The target is a putative toxin-antitoxin system toxin component of the PIN family, from Euryarchaeota.

Target sequence, possibly one domain of the protein: MRIFIDANILISGIVFEGNEREFLKKSISKEIQLVSSEDAINEVSKIIEMKFPEFINLYYELLTILDIEIISRKKYKNRIKDYTMIRDKNDRHILASAAEGKCGYIATGDKDLLVLIEYENIKIVNVRSLMKSLNI

Starting minibinder: MSEYFKKFKGQNGKGLERIFDGIVPLSTKGSPEENEKIIKQFLSERFLSQNPDATEEEFEKYLEKALKKYKKLQ

Predicted complex (target, then binder):
Amino acid sequence: MRIFIDANILISGIVFEGNEREFLKKSISKEIQLVSSEDAINEVSKIIEMKFPEFINLYYELLTILDIEIISRKKYKNRIKDYTMIRDKNDRHILASAAEGKCGYIATGDKDLLVLIEYENIKIVNVRSLMKSLNI
Amino acid sequence: MSEYFKKFKGQNGKGLERIFDGIVPLSTKGSPEENEKIIKQFLSERFLSQNPDATEEEFEKYLEKALKKYKKLQ
């Protein structure tokens, strides 16, 4: 099962105890392939370095153990402009990269994405709902 | 004979969540040596659970490569 996680899911799982960290942990022992984008990972790196530098070691450790598949920007950059249904241009890479990565789910807290419910057989859900539907 | 090969050969990955829980506190309190040790344990258990027929040589080759990659992030 291929599940796209956005930058905010990863940052929240690194910095706080909560549903995001629990989801990341549960993905290890389930048949889950975590997927993200080059744009999302670059954003996480910038925010951790700038705002949460005390978590930098945990970030690198989680990158090592979570085995996240990172979709290269070269593979989706030309499709970003096609996702005009998403108001915030900075979030269009999420759908473009998730589609390129053949994800069945996008896990996000972004209301502009959540309102779509589903796009091209990709279910867009928050982490709490996703964990319930996966029985984790 | 590698201690991690002997320890984790035949395991089904049941300890991975517990090791994850141990990583979180060590990343802010532990020495680089302690952090690397727990990462090594995780990588060893995961590889051997996914590759039950791996030889000790195949395991050691994997672990060396995986630790090199981890150290590059530092």

Nothing here has been measured: the structures and all effects on binding are a model's predictions.

## Mutant 1: Glu17Asp

Glu17Asp, in the binder's second helix, makes the design less likely to bind, by the model. The glutamate lies against target Lys25, Lys26 and Ser29, forming a salt bridge to Lys26 and a hydrogen bond to Ser29. Aspartate keeps the charge but is a methylene shorter, so reach may be the problem. The mutant has no reliable modelled pose in which to check that, and the starting design remains the running best.

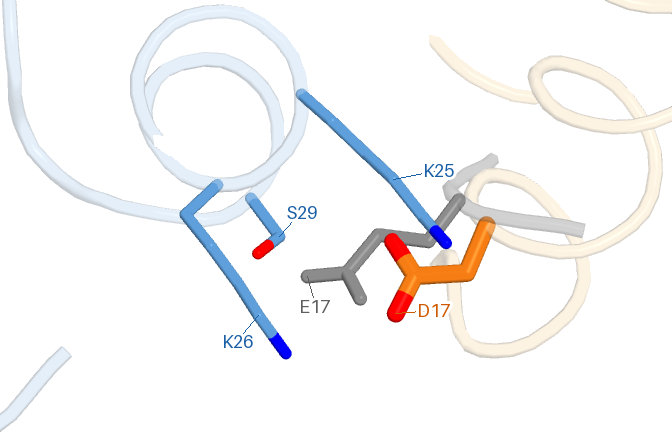
Glu17Asp beside target Lys25, Lys26 and Ser29, with the old side chain in gray, the new one in orange and the target's residues in blue. The close-ups each come from a single predicted structure, whose polar contacts are dashed; only those that persist from model to model count as bonds in the text.

## Mutant 2: Leu43Phe

Leu43Phe, in the third helix, is disfavored by the calculation. The leucine rests on target Thr64. A larger, rigid ring may be hard to accommodate there, but the model cannot place this mutant with confidence, so its contacts are unknown. The leucine stays.

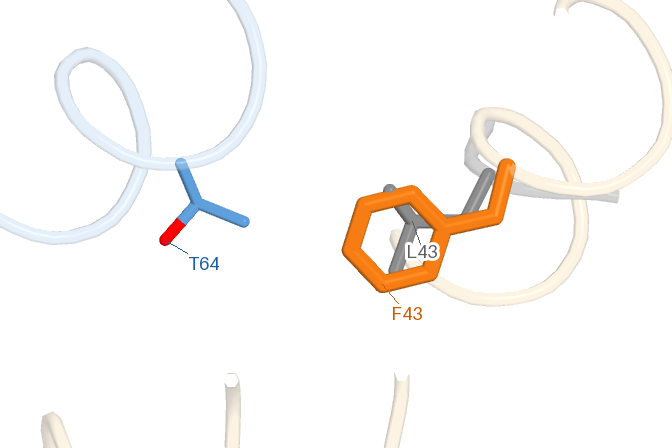
Leu43Phe next to target Thr64.

## Mutant 3: Phe20Met

For Phe20Met, in the second helix, the predicted effect is negative. The ring spans target Arg21, Lys25, Ile28, Leu62 and Ile65, bridging two helices. Methionine holds on to target Lys25, Ile28 and Ile65 but gives up Arg21 and Leu62. A thin, flexible chain probably covers this largely nonpolar surface less well than a broad ring, and the phenylalanine is retained.

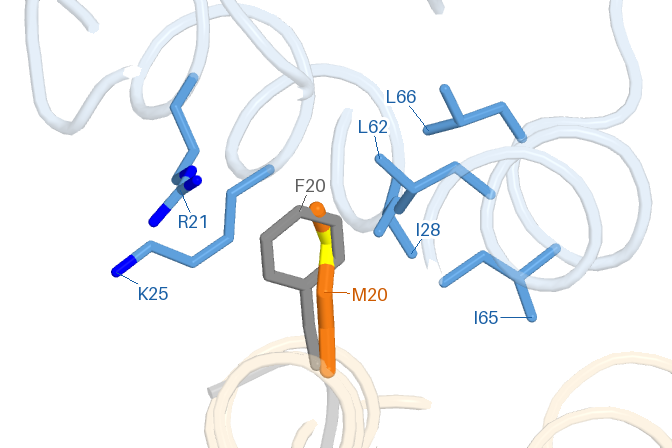
Phe20Met among target Arg21, Lys25, Ile28, Leu62, Ile65 and Leu66.

## Mutant 4: Asp21Tyr

With Asp21Tyr, one residue further along, the model finds binding less likely. The aspartate forms a salt bridge with target Lys25, which a neutral tyrosine cannot reproduce. That is a plausible cause, although the mutant's pose is too uncertain to separate lost charge from added bulk. The running best is unchanged.

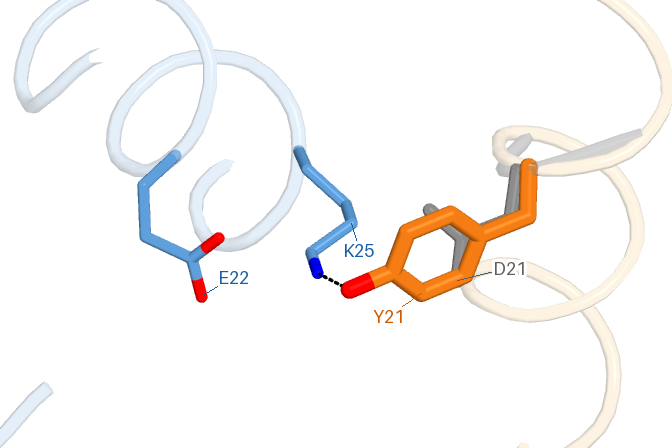
Asp21Tyr near target Glu22 and Lys25.

## Mutant 5: Ala66Lys

Ala66Lys, in the fourth helix, is strongly favored by the calculation. The alanine makes no lasting contact with the target, whereas lysine reaches across to form a salt bridge with target Asp67 and a hydrogen bond to the backbone of target Thr64. Elsewhere, the backbone of binder Ser27 gains a hydrogen bond to target Asn57, and binder Leu73 settles against target Leu63.

A long, positive side chain seems well matched to a spot offering both a carboxylate and a backbone carbonyl. This mutant becomes the running best.

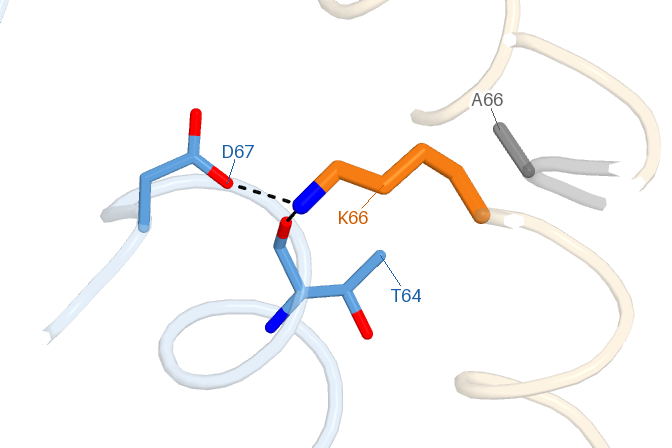
Ala66Lys with target Thr64 and Asp67.

## Mutant 6: Ile39Leu and Arg46Lys

Ile39Leu and Arg46Lys come together in the third helix, and the predicted effect is positive. Binder Ile39 lies against target Glu61, while the leucine only grazes Glu61 and Ile65. At binder position 46, lysine preserves arginine's hydrogen bond to the backbone of target Ile65, and adds packing against target Ile28 and a salt bridge to target Asp67. Binder Val24 and Lys66 also gain packing, on target Arg21 and Thr64 respectively.

The new salt bridge is a tempting explanation, but neither mutation is tested alone. Both are carried forward in the new running best.

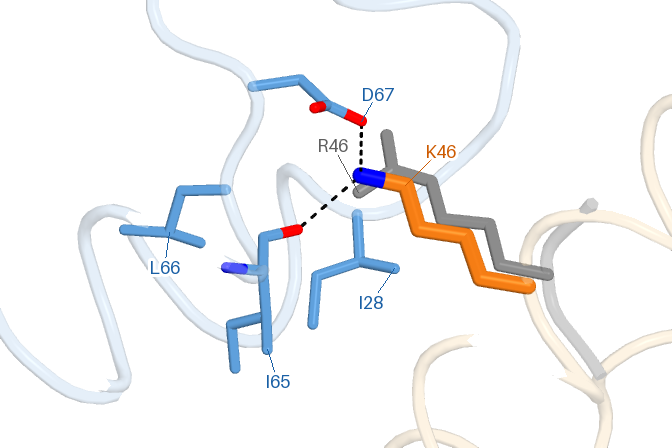
Arg46Lys with target Ile28, Ile65, Leu66 and Asp67.

## Mutant 7: Lys46Val

Lys46Val leaves the design far less likely to bind, by the model. Valine still touches target Ile28, but offers nothing to target Asp67 or the backbone of target Ile65. Binder Phe20 also comes off target Ile65, and binder Ile23 off target Glu61.

New contacts, including binder Ser27 with target Glu61 and binder Thr28 with target Phe55, do not compensate. Position 46 appears to need a long, positive hydrogen bond donor, and the lysine stays.

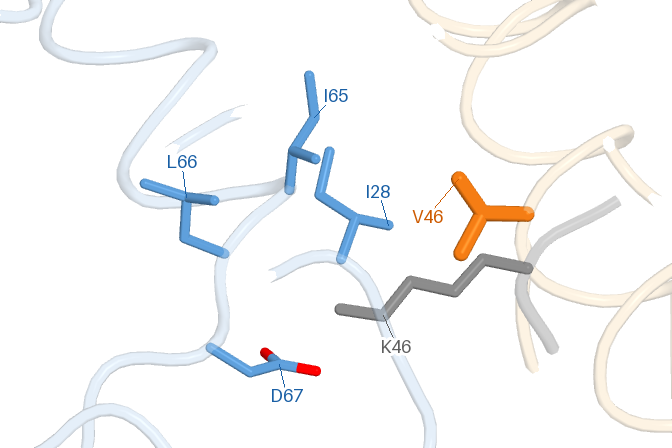
Lys46Val facing target Ile28, Ile65, Leu66 and Asp67.

## Mutant 8: Leu43Phe and Lys66His

The calculation strongly disfavors Leu43Phe combined with Lys66His. Phenylalanine covers target Thr64 and Ile65, as the leucine does in the running best. Histidine, shorter than lysine and mostly uncharged, merely brushes target Thr64, losing the backbone hydrogen bond there and the salt bridge to target Asp67. Binder Lys46 loses its own links to target Asp67 and the Ile65 backbone too.

The loss of this polar network could explain the result, but Leu43Phe was already disfavored alone and may share the blame. Neither mutation is kept.

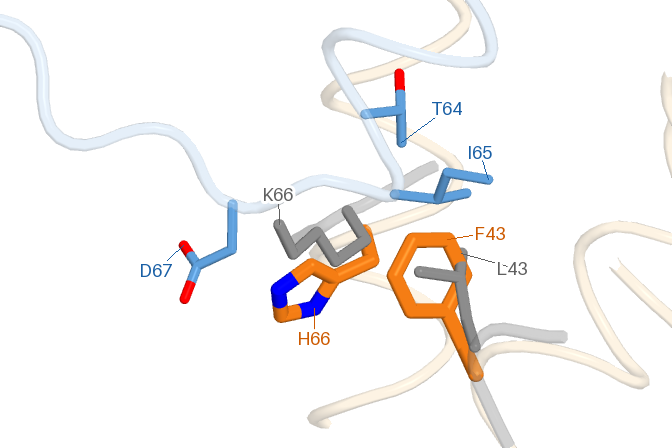
Leu43Phe and Lys66His with target Thr64, Ile65 and Asp67.

## Mutant 9: Leu39Phe

Leu39Phe has an essentially neutral predicted effect. Where leucine makes only glancing contact, the ring lies against target Glu61, Thr64 and Ile65. Binder Ser27 gains hydrogen bonds to target Asn57, Glu61 and the Leu58 backbone, while binder Ile23 leaves target Glu61. The interface looks richer without any computed benefit, so the running best keeps its leucine.

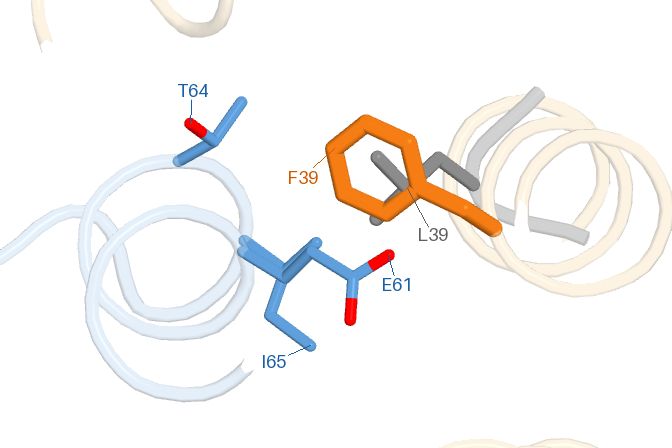
Leu39Phe beside target Glu61, Thr64 and Ile65.

## Mutant 10: Phe42Ile and Gln50Glu

Together, Phe42Ile and Gln50Glu in the third helix make binding less likely, by the model. Binder Phe42 bridges target Ile28 and Ile65, but isoleucine reaches only Ile65. Binder Gln50 makes a hydrogen bond to the backbone of target Ile28; glutamate, lacking the amide donor, hardly meets that residue.

Binder Phe20 also loses target Arg21 and Ile65, and binder Lys46 its backbone hydrogen bond, although binder Thr28 and Leu39 gain some packing. Both mutations loosen contact with target Ile28, so either could be responsible, and both are dropped.

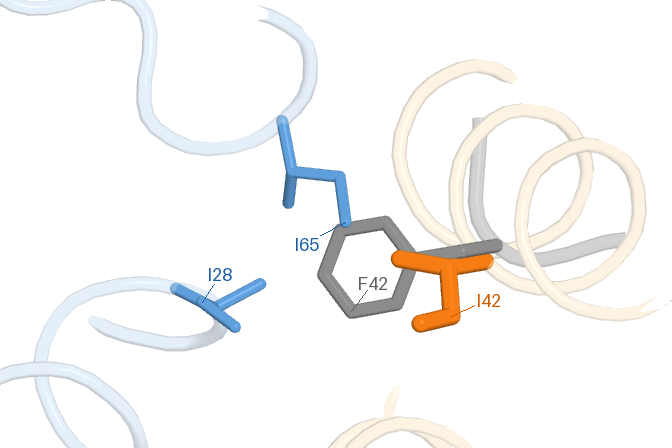
Phe42Ile with target Ile28 and Ile65.

## Mutant 11: Leu16Ser

The predicted effect of Leu16Ser, in the second helix, is strongly negative. Leucine sits against target Ile28, which the small, polar serine scarcely reaches, and binder Phe20 loses contact with target Arg21. The leucine probably supplies nonpolar bulk that both covers the target and supports the neighboring binder residues. It remains in the running best.

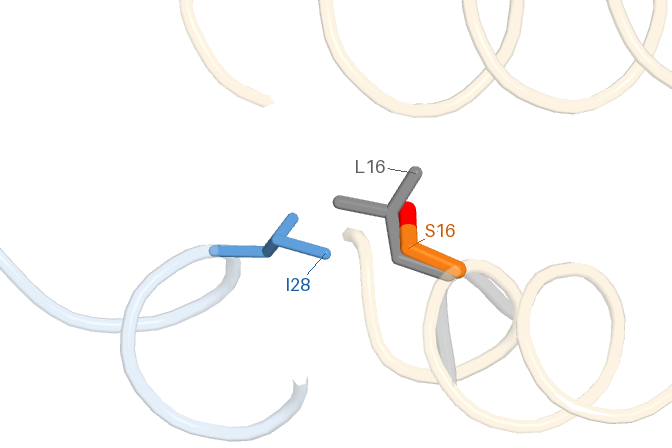
Leu16Ser next to target Ile28.

## Mutant 12: Lys66Glu

The charge reversal Lys66Glu is disfavored by the calculation. The salt bridge to target Asp67 and the hydrogen bond to the target's Thr64 backbone disappear, leaving only a light touch on Thr64. Binder Leu43 also slips off target Ile65. A carboxylate cannot stand in for lysine's ammonium group, which supports the idea that this position prefers a positive donor. The lysine is retained.

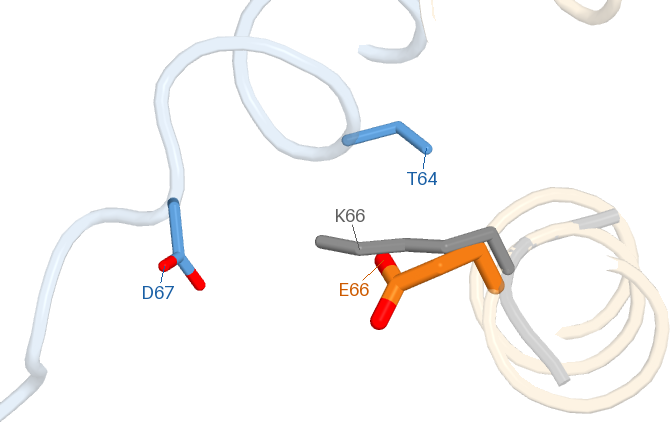
Lys66Glu near target Thr64 and Asp67.

## Mutant 13: Phe42Leu and Gln50Glu

Pairing Phe42Leu with Gln50Glu has a negative predicted effect. Like isoleucine, leucine keeps target Ile65 and loses target Ile28, and the glutamate forms no persistent contact to replace glutamine's hydrogen bond. Binder Phe20 again loses target Arg21 and Ile65, and binder Val24 leaves Arg21 too. Gains such as a hydrogen bond from binder Tyr70 to target Glu61 are not enough.

Both position 42 mutants carry Gln50Glu, so the cost of removing the ring alone is unknown. The running best stands.

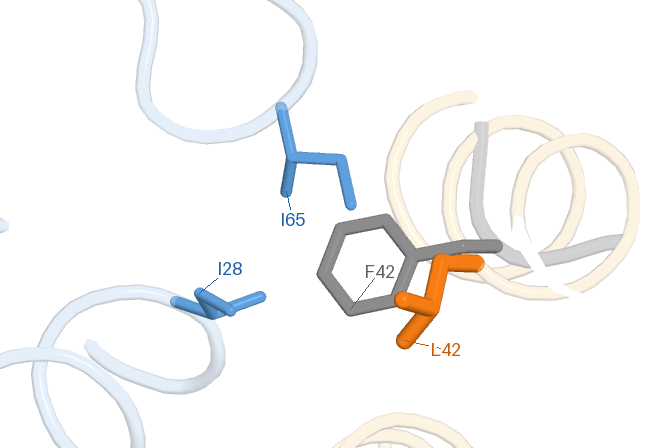
Phe42Leu beside target Ile28 and Ile65.

## Mutant 14: Asn35Arg

Asn35Arg, in the third helix, makes the design more likely to bind, by the model. Asparagine only just reaches target Glu61. Arginine lies along target Asn57 and forms a salt bridge with that glutamate. As at binder position 66, the benefit probably comes from having the length and charge to engage an acidic target residue. This mutant becomes the running best.

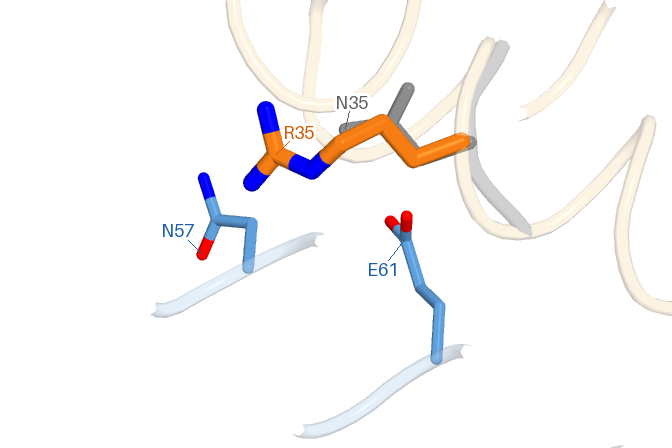
Asn35Arg with target Asn57 and Glu61.

## Mutant 15: Gln74Leu

Gln74Leu, at the binder's C terminus, is neither favored nor disfavored by the calculation. Glutamine skims target Tyr60, and leucine does little more with Tyr60 and Asn57. Binder Glu17 gains a hydrogen bond to target Ser29, while the backbone of binder Leu73 loses its bond to target Tyr60. The position seems too peripheral to matter much, and glutamine stays.

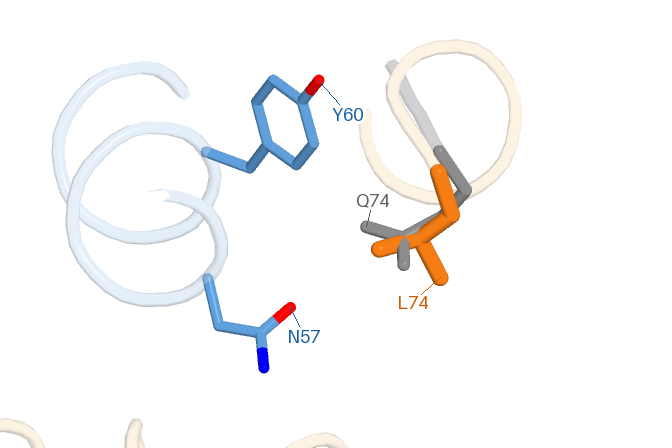
Gln74Leu near target Asn57 and Tyr60.

## Mutant 16: Leu16Ser and Ile23Ala

Leu16Ser with Ile23Ala, both in the second helix, is disfavored by the calculation. In the running best, binder Leu16 covers target Ile28, and binder Ile23 lies on target Glu61 and Ile65. Neither smaller replacement keeps a stable contact, and the binder docks differently.

Removing this much nonpolar surface may undermine the original binding mode. Since Leu16Ser alone is strongly disfavored and the pose has changed, this says little about Ile23Ala itself. Neither is carried forward.

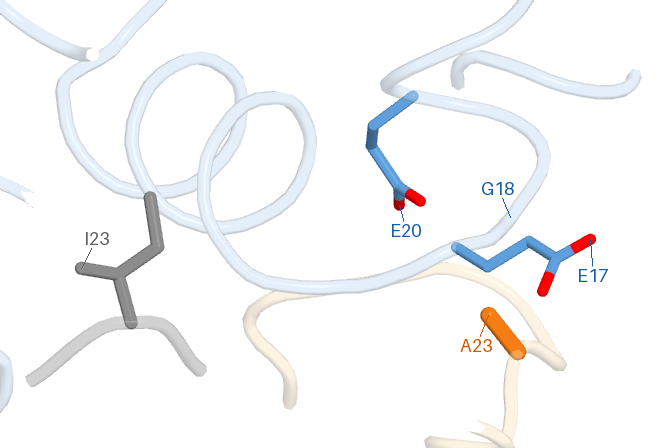
Ile23Ala, with the old binder laid onto the new pose, near target Glu17, Gly18 and Glu20.

## Mutant 17: Leu73Ile

After Leu73Ile, in the fourth helix, the design is about as likely to bind as before, by the model. Both isomers lie against target Tyr60 and Leu63. The hydrogen bond from the binder's backbone to Tyr60 goes, while binder Gln74 gains packing on that ring. Either nonpolar shape apparently serves, and the leucine is kept.

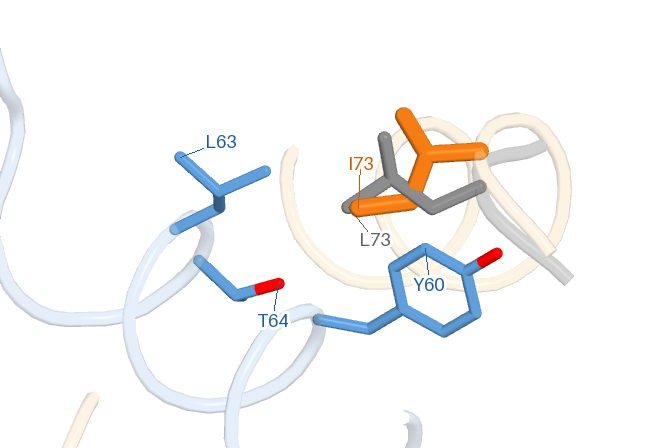
Leu73Ile with target Tyr60, Leu63 and Thr64.

## Mutant 18: Glu17Tyr

For Glu17Tyr, the predicted effect is about neutral. Tyrosine keeps the packing on target Lys25 and Lys26. It gives up the salt bridge to Lys26, but also removes a negative charge from beside target Glu22, and these changes may offset each other. Binder Leu16 loses its contact with target Ile28, and binder Leu73 its hydrogen bond to target Tyr60.

Taken with Glu17Asp, made on an earlier design, this suggests that reach matters more here than charge. The glutamate remains.

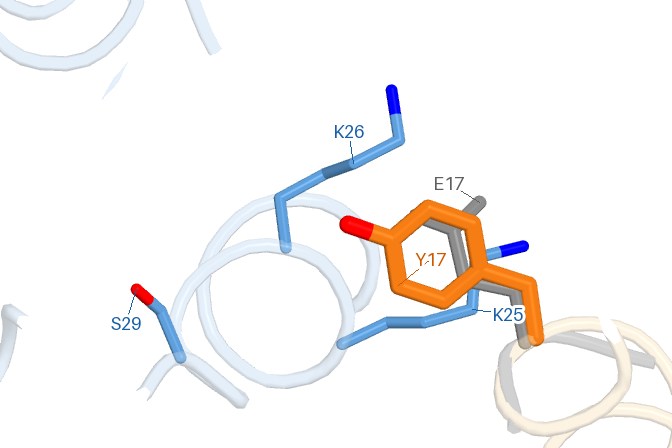
Glu17Tyr beside target Lys25, Lys26 and Ser29.

## Mutant 19: Leu39Tyr

Leu39Tyr is strongly disfavored by the calculation. The leucine now rests on target Glu61, whereas tyrosine lies on target Thr64 and Ile65 and makes a hydrogen bond to Thr64. Around it, binder Arg35 loses its salt bridge to target Glu61, binder Ile23 leaves that same residue, and binder Leu43 comes off target Ile65.

Phenylalanine was tolerated here before Arg35 was introduced, so the trouble may be the hydroxyl, or a ring crowding the arginine. The mutation is not kept.

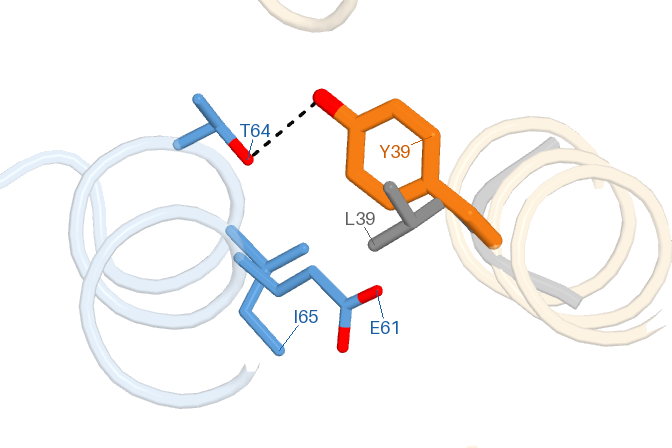
Leu39Tyr among target Glu61, Thr64 and Ile65.

## The final design

The best design overall is mutant 14, which carries Asn35Arg, Ile39Leu, Arg46Lys and Ala66Lys. By the model, it is far more likely to bind than the starting design, and its interface is predicted with confidence.

Final sequence: MSEYFKKFKGQNGKGLERIFDGIVPLSTKGSPEEREKILKQFLSEKFLSQNPDATEEEFEKYLEKKLKKYKKLQ

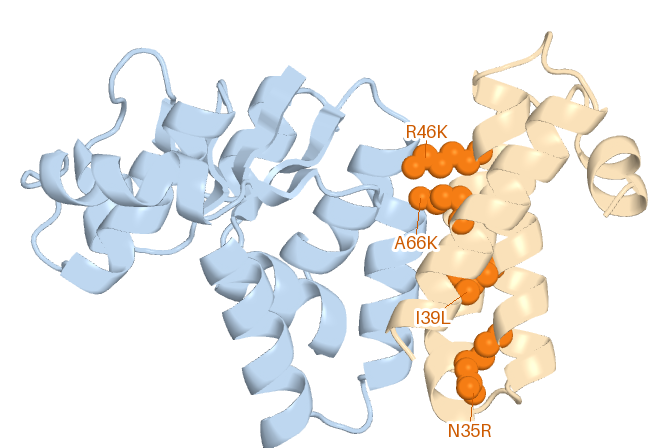
The whole final complex, with the target in pale blue, the binder in pale orange and the side chains that differ from the start as orange spheres.

## What this target wants

The predictions favor a nonpolar center over target Ile28, Leu62 and Ile65, with a broad ring at binder position 20 and leucine's bulk at 16. Binder Ile23, Phe42 and Leu43 complete that surface. Around it, they favor long, positive side chains that reach the target's acids: binder Arg35 for target Glu61, and binder Lys46 and Lys66 for target Asp67 and the nearby backbone. Toward target Lys25 and Lys26, they favor keeping binder Asp21 and a side chain at 17 long enough to lie against the lysines.

The calculation tolerates tyrosine at binder position 17, isoleucine at 73 and leucine at 74. It disfavors shrinking the central nonpolar residues, removing the positive charge at 46 or 66, placing phenylalanine at 43 or tyrosine at 39, and combining an aliphatic residue at 42 with glutamate at 50. In these predictions, a new contact is of little use when it displaces the salt bridges and packing around it.